# Mutational analysis of a minibinder against a conjugal transfer protein

The site on this Bacillota conjugal transfer protein poses a mixed chemical problem: its helices interleave aromatic rings with threonines and charged side chains, and a nearby loop places a methionine between polar neighbours. An 85-residue helical minibinder has to complement both surfaces. Nothing here is measured; all structures and outcomes are computational predictions.

Target sequence: MTKTASNGTVDSDTVQEVTEFLETFFTFYPTAPDKELAYYVKDNALPPIRRNYIFSELINPVFQKSGHQLQVWISVKYRDETTKGEQISQYVLTLEKDMNWMIVQ

Starting binder: SRVNIEIDQEEFQDAVEFLVSFERRFGVSERLIERAIKQAALFVLENSLKEQGISPSQVSDEQIREKVEDLASEFRERLREELAQ

A model of the two together, with the target as the first chain:
């Protein structure tokens, strides 16, 4: 059984919550203007990319808790609508939760 | 004790526009749109508290939960109205 690796126990509810947060984010991220990114990203931590990508799935996320932050190593599979092929992009993200999760790095 | 929370109506309307745009462009699953609604509600609530000079630690978890659910309900209603046009 392949499990999401972590260096500090990250409970299954947190993993699910963050997974849904990232699925939502990566659905709109490829085409998002700065104004829409602000609901998910603090201080322009991730720039717009403006690509014809359609989100397909998150691949093998790894979570590492560090104080009040959560580091996530993840691959994102998109369909590239220009080439009609697969695009896999890798991200290393830092998330914080005050009242909600936000990408801060 | 309960804190008086005033929601910033400009932030609320901006979030409605975001959610409508998100649904129209992507037609996401109910699970994902509900996640986006909750995110928008928390974002609006946090900013509204900040504008009033209220720290989130001054507000009980129960009151936060109630306010988030109130906002989410309002967002769903506004989405239904906007998407029916």
């Amino acid at each position: 059984m392949t499990k999401t690796a972590s260096n500090g126990t990250v409970d299954s509810d947190t993993v699910q919550e963050v997974t849904e947060f990232l699925e939502t984010f990566f659905t709109f991220y490829p085409t998002a203007p700065d104004k829409e990114l602000a609901y998910y990203v603090k201080d322009n931590a991730l720039p717009p990319i403006r690509r014809n990508y359609i989100f397909s799935e998150l691949i093998n996320p790894v979570f590492q808790k560090s104080g009040h932050q959560l580091q996530v190593w993840i691959s994102v599979k998109y369909r590239d609508e220009t080439t009609k092929g697969e695009q896999i992009s890798q991200y290393v993200l830092t998330l914080e939760k005050d009242m909600n999760w936000m990408i801060v790095q | 004790s309960r804190v008086n929370i005033e929601i910033d109506q400009e932030e609320f309307q901006d979030a409605v526009e975001f959610l409508v745009s998100f649904e129209r462009r992507f037609g996401v699953s109910e699970r994902l749109i509900e996640r986006a609604i909750k995110q928008a509600a928390l974002f609006v609530l946090e900013n509204s508290l900040k504008e009033q000079g209220i720290s989130p630690s001054q507000v009980s978890d129960e009151q936060i939960r109630e306010k988030v659910e109130d906002l989410a309900s309002e967002f769903r209603e506004r989405l239904r109205e906007e998407l029916a046009q």

Each variant is built on and compared with the template, the best design up to that point. Mutations are always in the binder.

Variant 1. Gln39 to Glu changes a helix 2 residue that rests against target Phe21 and Tyr40 and hydrogen-bonds to the backbone of Tyr39 and Trp101. Predicted affinity falls. Glu39 keeps the ring contacts and bonds to Tyr40, but loses both backbone bonds. Unlike an amide, a carboxylate cannot donate hydrogen bonds, which probably matters here.

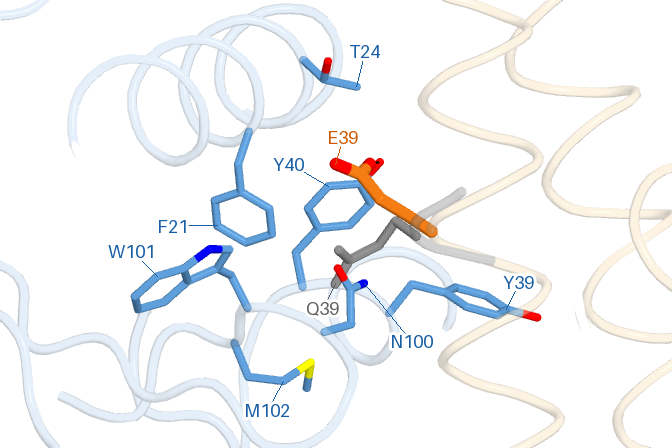
Gln39 to Glu near target Phe21, Tyr39, Tyr40 and Trp101, with the old side chain gray, the new one orange and target residues blue. These views use one predicted model apiece and draw its polar contacts as dashes; the text counts only contacts that most of the models share.

Variant 2. Phe22 to His replaces a helix 1 ring lying against target Thr27 and Phe28. Computed binding is about the same, and the template stays. His22 retains Phe28 and trades Thr27 for a hydrogen bond to Tyr40, perhaps an even exchange.

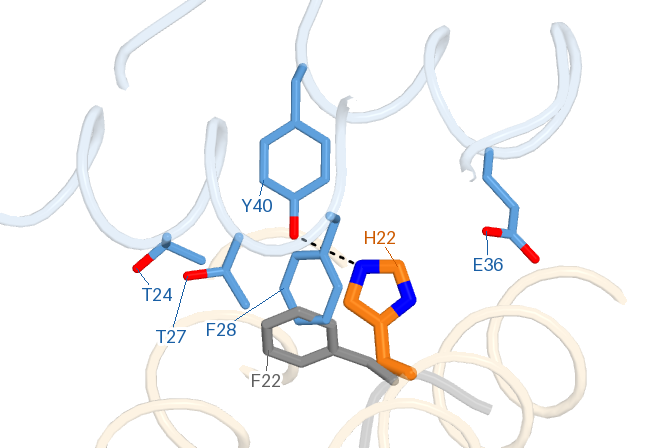
Phe22 to His near target Thr27, Phe28 and Tyr40.

Variant 3. Phe43 to Asn alters a helix 2 residue that leans on target Tyr39. The mutation is expected to hurt. Asn43 still touches Tyr39 and adds a hydrogen bond to its backbone, but this apparently cannot replace a broad aromatic surface.

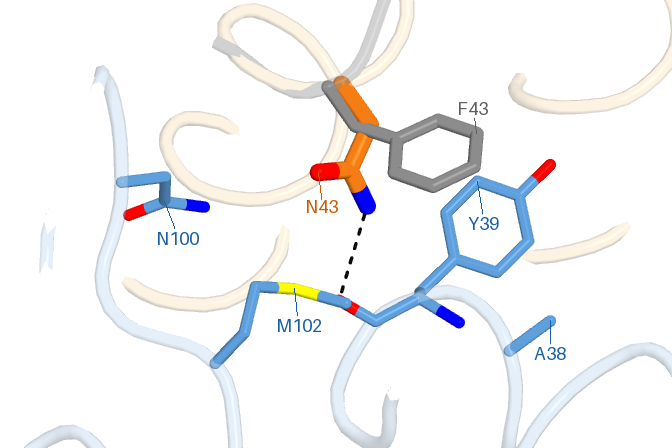
Phe43 to Asn near target Ala38 and Tyr39.

Variant 4. Phe26 to Thr acts on helix 1, where the ring meets target Thr27 and Phe28. Predicted affinity rises, and this variant becomes the template. Thr26 keeps both contacts, while binder Arg35 gains a salt bridge to target Glu20 and binder Phe22 loses Thr27. The smaller side chain may let the helices settle more favorably.

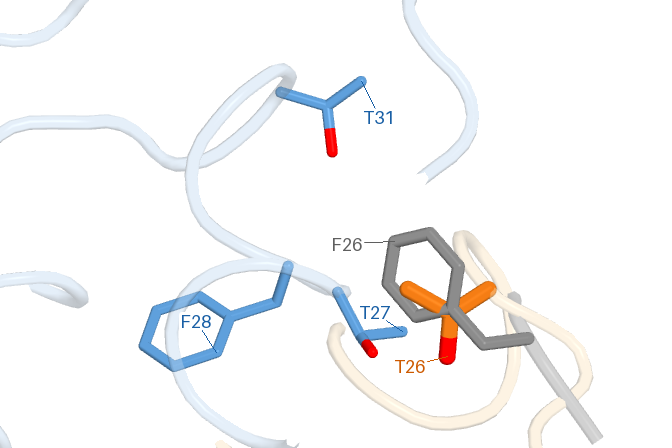
Phe26 to Thr near target Thr27, Phe28 and Thr31.

Variant 5. Leu49 to Asp changes one of several helix 2 residues around target Met99. Computed binding goes down sharply. The complex can no longer be modelled reliably, so its contacts are unknown. A plausible cause is a negative charge placed in a hydrophobic cluster, near target Asp98.

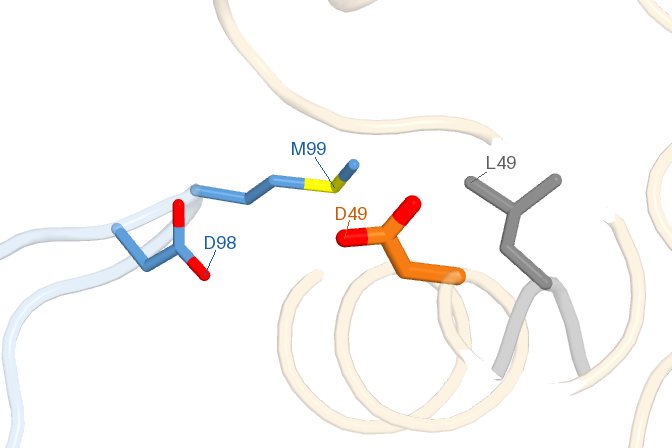
Leu49 to Asp near target Asp98 and Met99.

Variant 6. Phe18 to Tyr adds a hydroxyl to a helix 1 ring contacting target Phe28, Glu36 and Tyr39. Predicted affinity holds steady, and the template is retained. Tyr18 additionally touches and hydrogen-bonds to Tyr40, but binder Arg25 loses its salt bridge to target Glu36, possibly cancelling the gain.

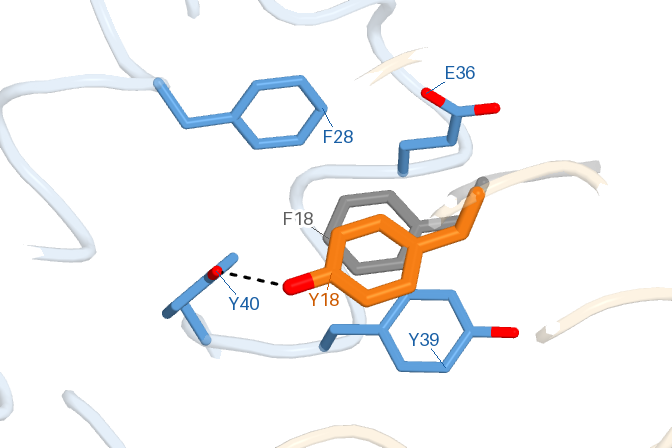
Phe18 to Tyr near target Phe28, Glu36, Tyr39 and Tyr40.

Variant 7. Leu32 to Ala changes a helix 2 side chain resting on target Thr27. A large fall in predicted affinity follows. Ala32 only grazes Thr24, and binder Arg35 exchanges its salt bridge to target Glu23 for a hydrogen bond to Thr24. Leucine probably fills space that a methyl group leaves empty.

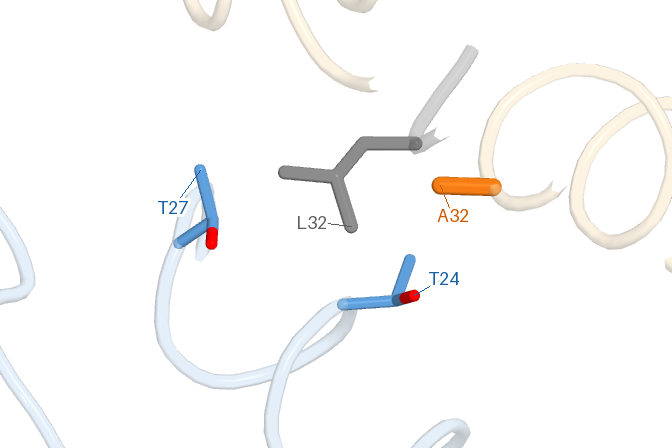
Leu32 to Ala near target Thr24 and Thr27.

Variant 8. Val28 to Ala, at a loop position that brushes target Thr27, is combined with Leu42 to Gln, at a helix 2 position against target Met99 and Asn100. Computed binding hardly moves, so neither is adopted. Ala28 has no stable target contact, Gln42 keeps only Asn100, and binder Leu49 loses Met99. The contacts do not explain why these losses are tolerated.

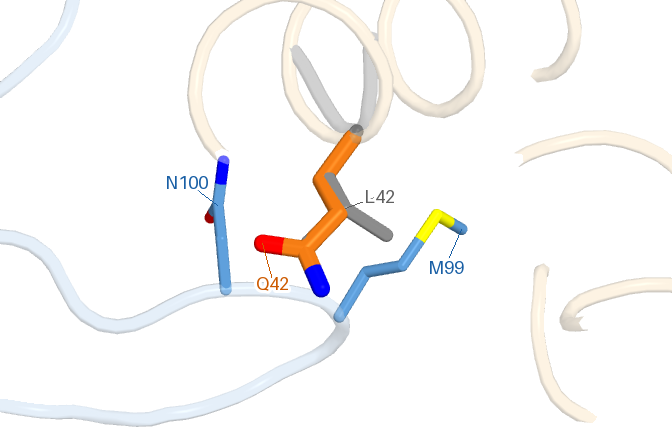
Leu42 to Gln near target Met99 and Asn100.

Variant 9. Ala36 to Met enlarges a helix 2 residue in light contact with target Thr24 and Tyr40. Computed binding goes down. Met36 only skims those residues and Phe28, while binder Thr26 loses Thr27 and Phe28. The extra bulk may push the surfaces apart.

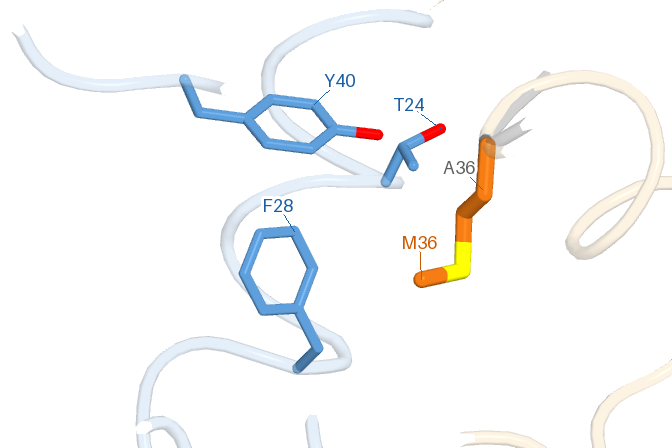
Ala36 to Met near target Thr24, Phe28 and Tyr40.

Variant 10. Phe18 to Ala removes the ring that contacts target Phe28, Glu36 and Tyr39. Predicted affinity is essentially unchanged, as is the template. Ala18 retains only Tyr39, and binder Thr26 loses its contacts. However, binder Phe22 now reaches target Glu36 and Arg25 bonds to the backbone of target Thr31, so neighbours may compensate.

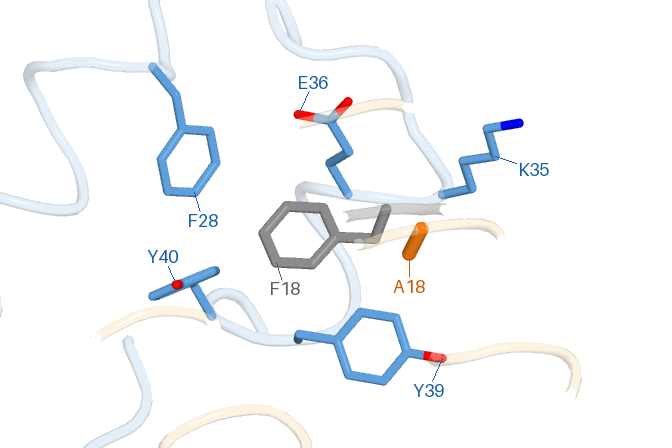
Phe18 to Ala near target Phe28, Glu36 and Tyr39.

Variant 11. Glu46 to Lys reverses the charge of a helix 2 residue that touches target Met99 and sits close to the similarly negative Asp98. The mutation is expected to help and joins Thr26 in the template. Lys46 lies along Asp98 and Met99, hydrogen-bonding to the Asp98 backbone and to Asn100. Relieved repulsion and the new bonds probably both contribute.

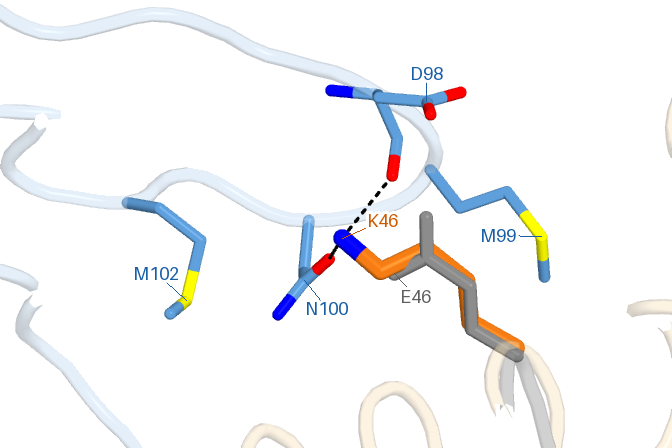
Glu46 to Lys near target Asp98, Met99 and Asn100.

Variant 12. Phe18 to Leu accompanies Lys46 to Arg. The old ring contacts target Phe28, Glu36 and Tyr39, and the lysine engages Asp98, Met99 and Asn100. Together they lower predicted affinity. Leu18 loses Phe28, and Arg46 touches only Met99. Since position 18 tolerates even alanine, the lost lysine bonds are the likelier cause, though neither mutation is tested alone.

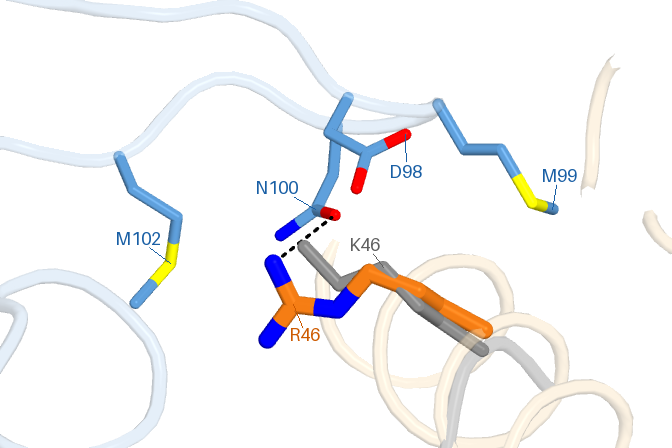
Lys46 to Arg near target Asp98, Met99 and Asn100.

Variant 13. Phe22 to Leu, beside target Phe28, is paired with Lys46 to Met, at the position bonded to target Asp98 and Asn100. The pair is expected to hurt. Leu22 keeps Phe28, Met46 keeps only Met99, and binder Leu49 loses Met99. Methionine lacks lysine's hydrogen-bonding amine, a plausible reason, but Leu22 may also contribute.

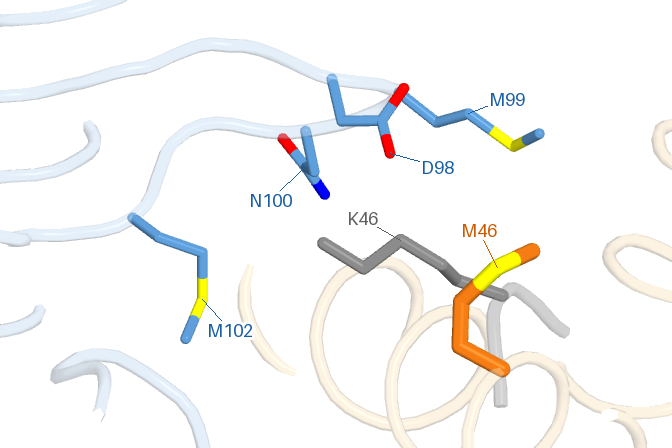
Lys46 to Met near target Asp98, Met99 and Asn100.

Variant 14. Arg31 to Lys and Ala36 to Ser both lie in helix 2, where the arginine forms a salt bridge with target Glu23 and the alanine brushes Thr24 and Tyr40. Computed binding stays level, and neither is kept. Lys31 finds no steady partner and binder Leu45 and Leu49 lose target Met99. A hydrogen bond from Ser36 to Tyr40 may offset these losses.

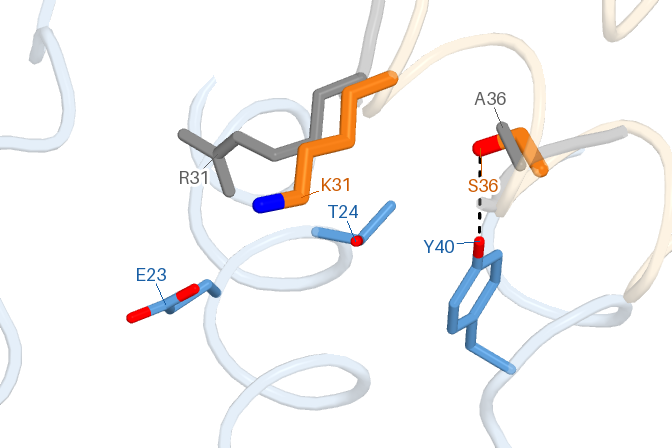
Ala36 to Ser and Arg31 to Lys near target Glu23, Thr24 and Tyr40.

Variant 15. Val28 to Ala is combined with Leu32 to Ile. In the template, the valine grazes target Thr27 and the leucine rests on Thr24. Predicted affinity rises, and both mutations enter the template. Ala28 still grazes Thr27, Ile32 covers both threonines, and binder Phe18 and Phe22 gain target Tyr40 and Thr27, respectively. Isoleucine's branching may fit better, although the credit belongs to the pair.

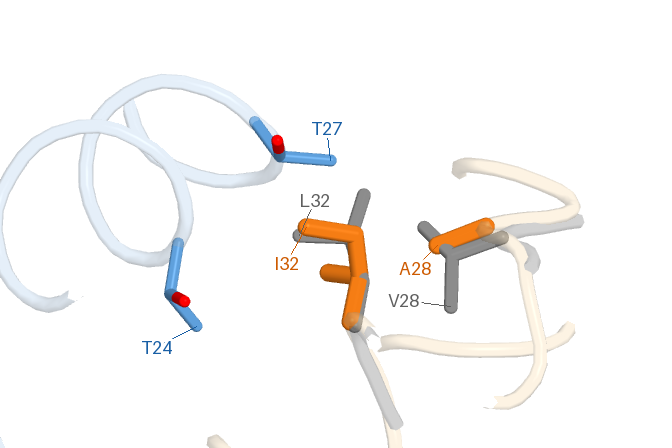
Leu32 to Ile and Val28 to Ala near target Thr24 and Thr27.

Variant 16. Ala36 to His puts a ring where the methyl group lightly touches target Thr24 and Tyr40. Computed binding goes down. His36 contacts Thr24, Phe28 and Tyr40 and hydrogen-bonds to Thr27 and Tyr40, yet binder Phe22 loses Thr24 and Gln39 loses Phe21. As with methionine, bulk here seems to displace neighbours.

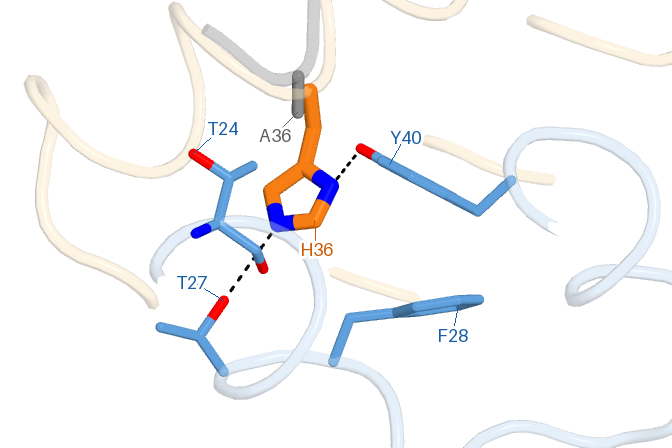
Ala36 to His near target Thr24, Thr27, Phe28 and Tyr40.

The best design overall is variant 15, which carries Phe26 to Thr, Val28 to Ala, Leu32 to Ile and Glu46 to Lys. Its interface is confidently modelled, and its predicted affinity is far above that of the starting binder.

Final binder: SRVNIEIDQEEFQDAVEFLVSFERRTGASERIIERAIKQAALFVLKNSLKEQGISPSQVSDEQIREKVEDLASEFRERLREELAQ

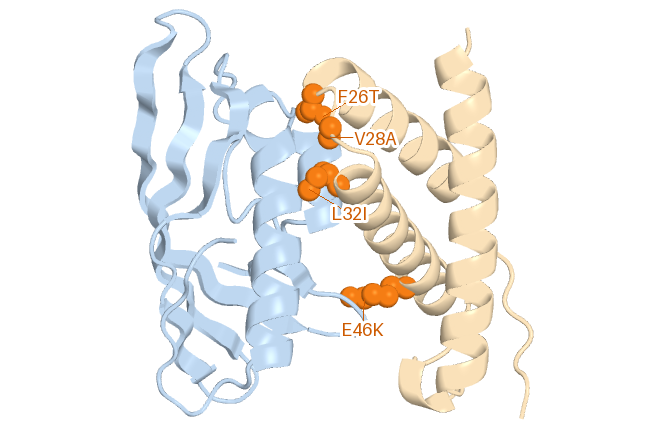
The final complex, with the target pale blue, the binder pale orange and side chains that differ from the start as orange spheres.

Along the target's helices, the predictions favor a branched hydrophobic side chain at binder position 32 over Thr24 and Thr27, an amide at 39 that bonds to the target backbone, and an aromatic ring at 43 against Tyr39. They prefer threonine to phenylalanine at 26 and a small residue at 36. Binder Arg25 and Arg35 pair with target glutamates, while positions 18 and 22 tolerate some variation.

At the target's loop, the predictions favor a hydrophobic surround for Met99, including binder Leu49, and a lysine at 46 that bonds to the Asp98 backbone. The choices to avoid are acidic residues at binder positions 39, 46 and 49, alanine at 32, asparagine at 43 and bulk at 36, even where that bulk adds contacts of its own.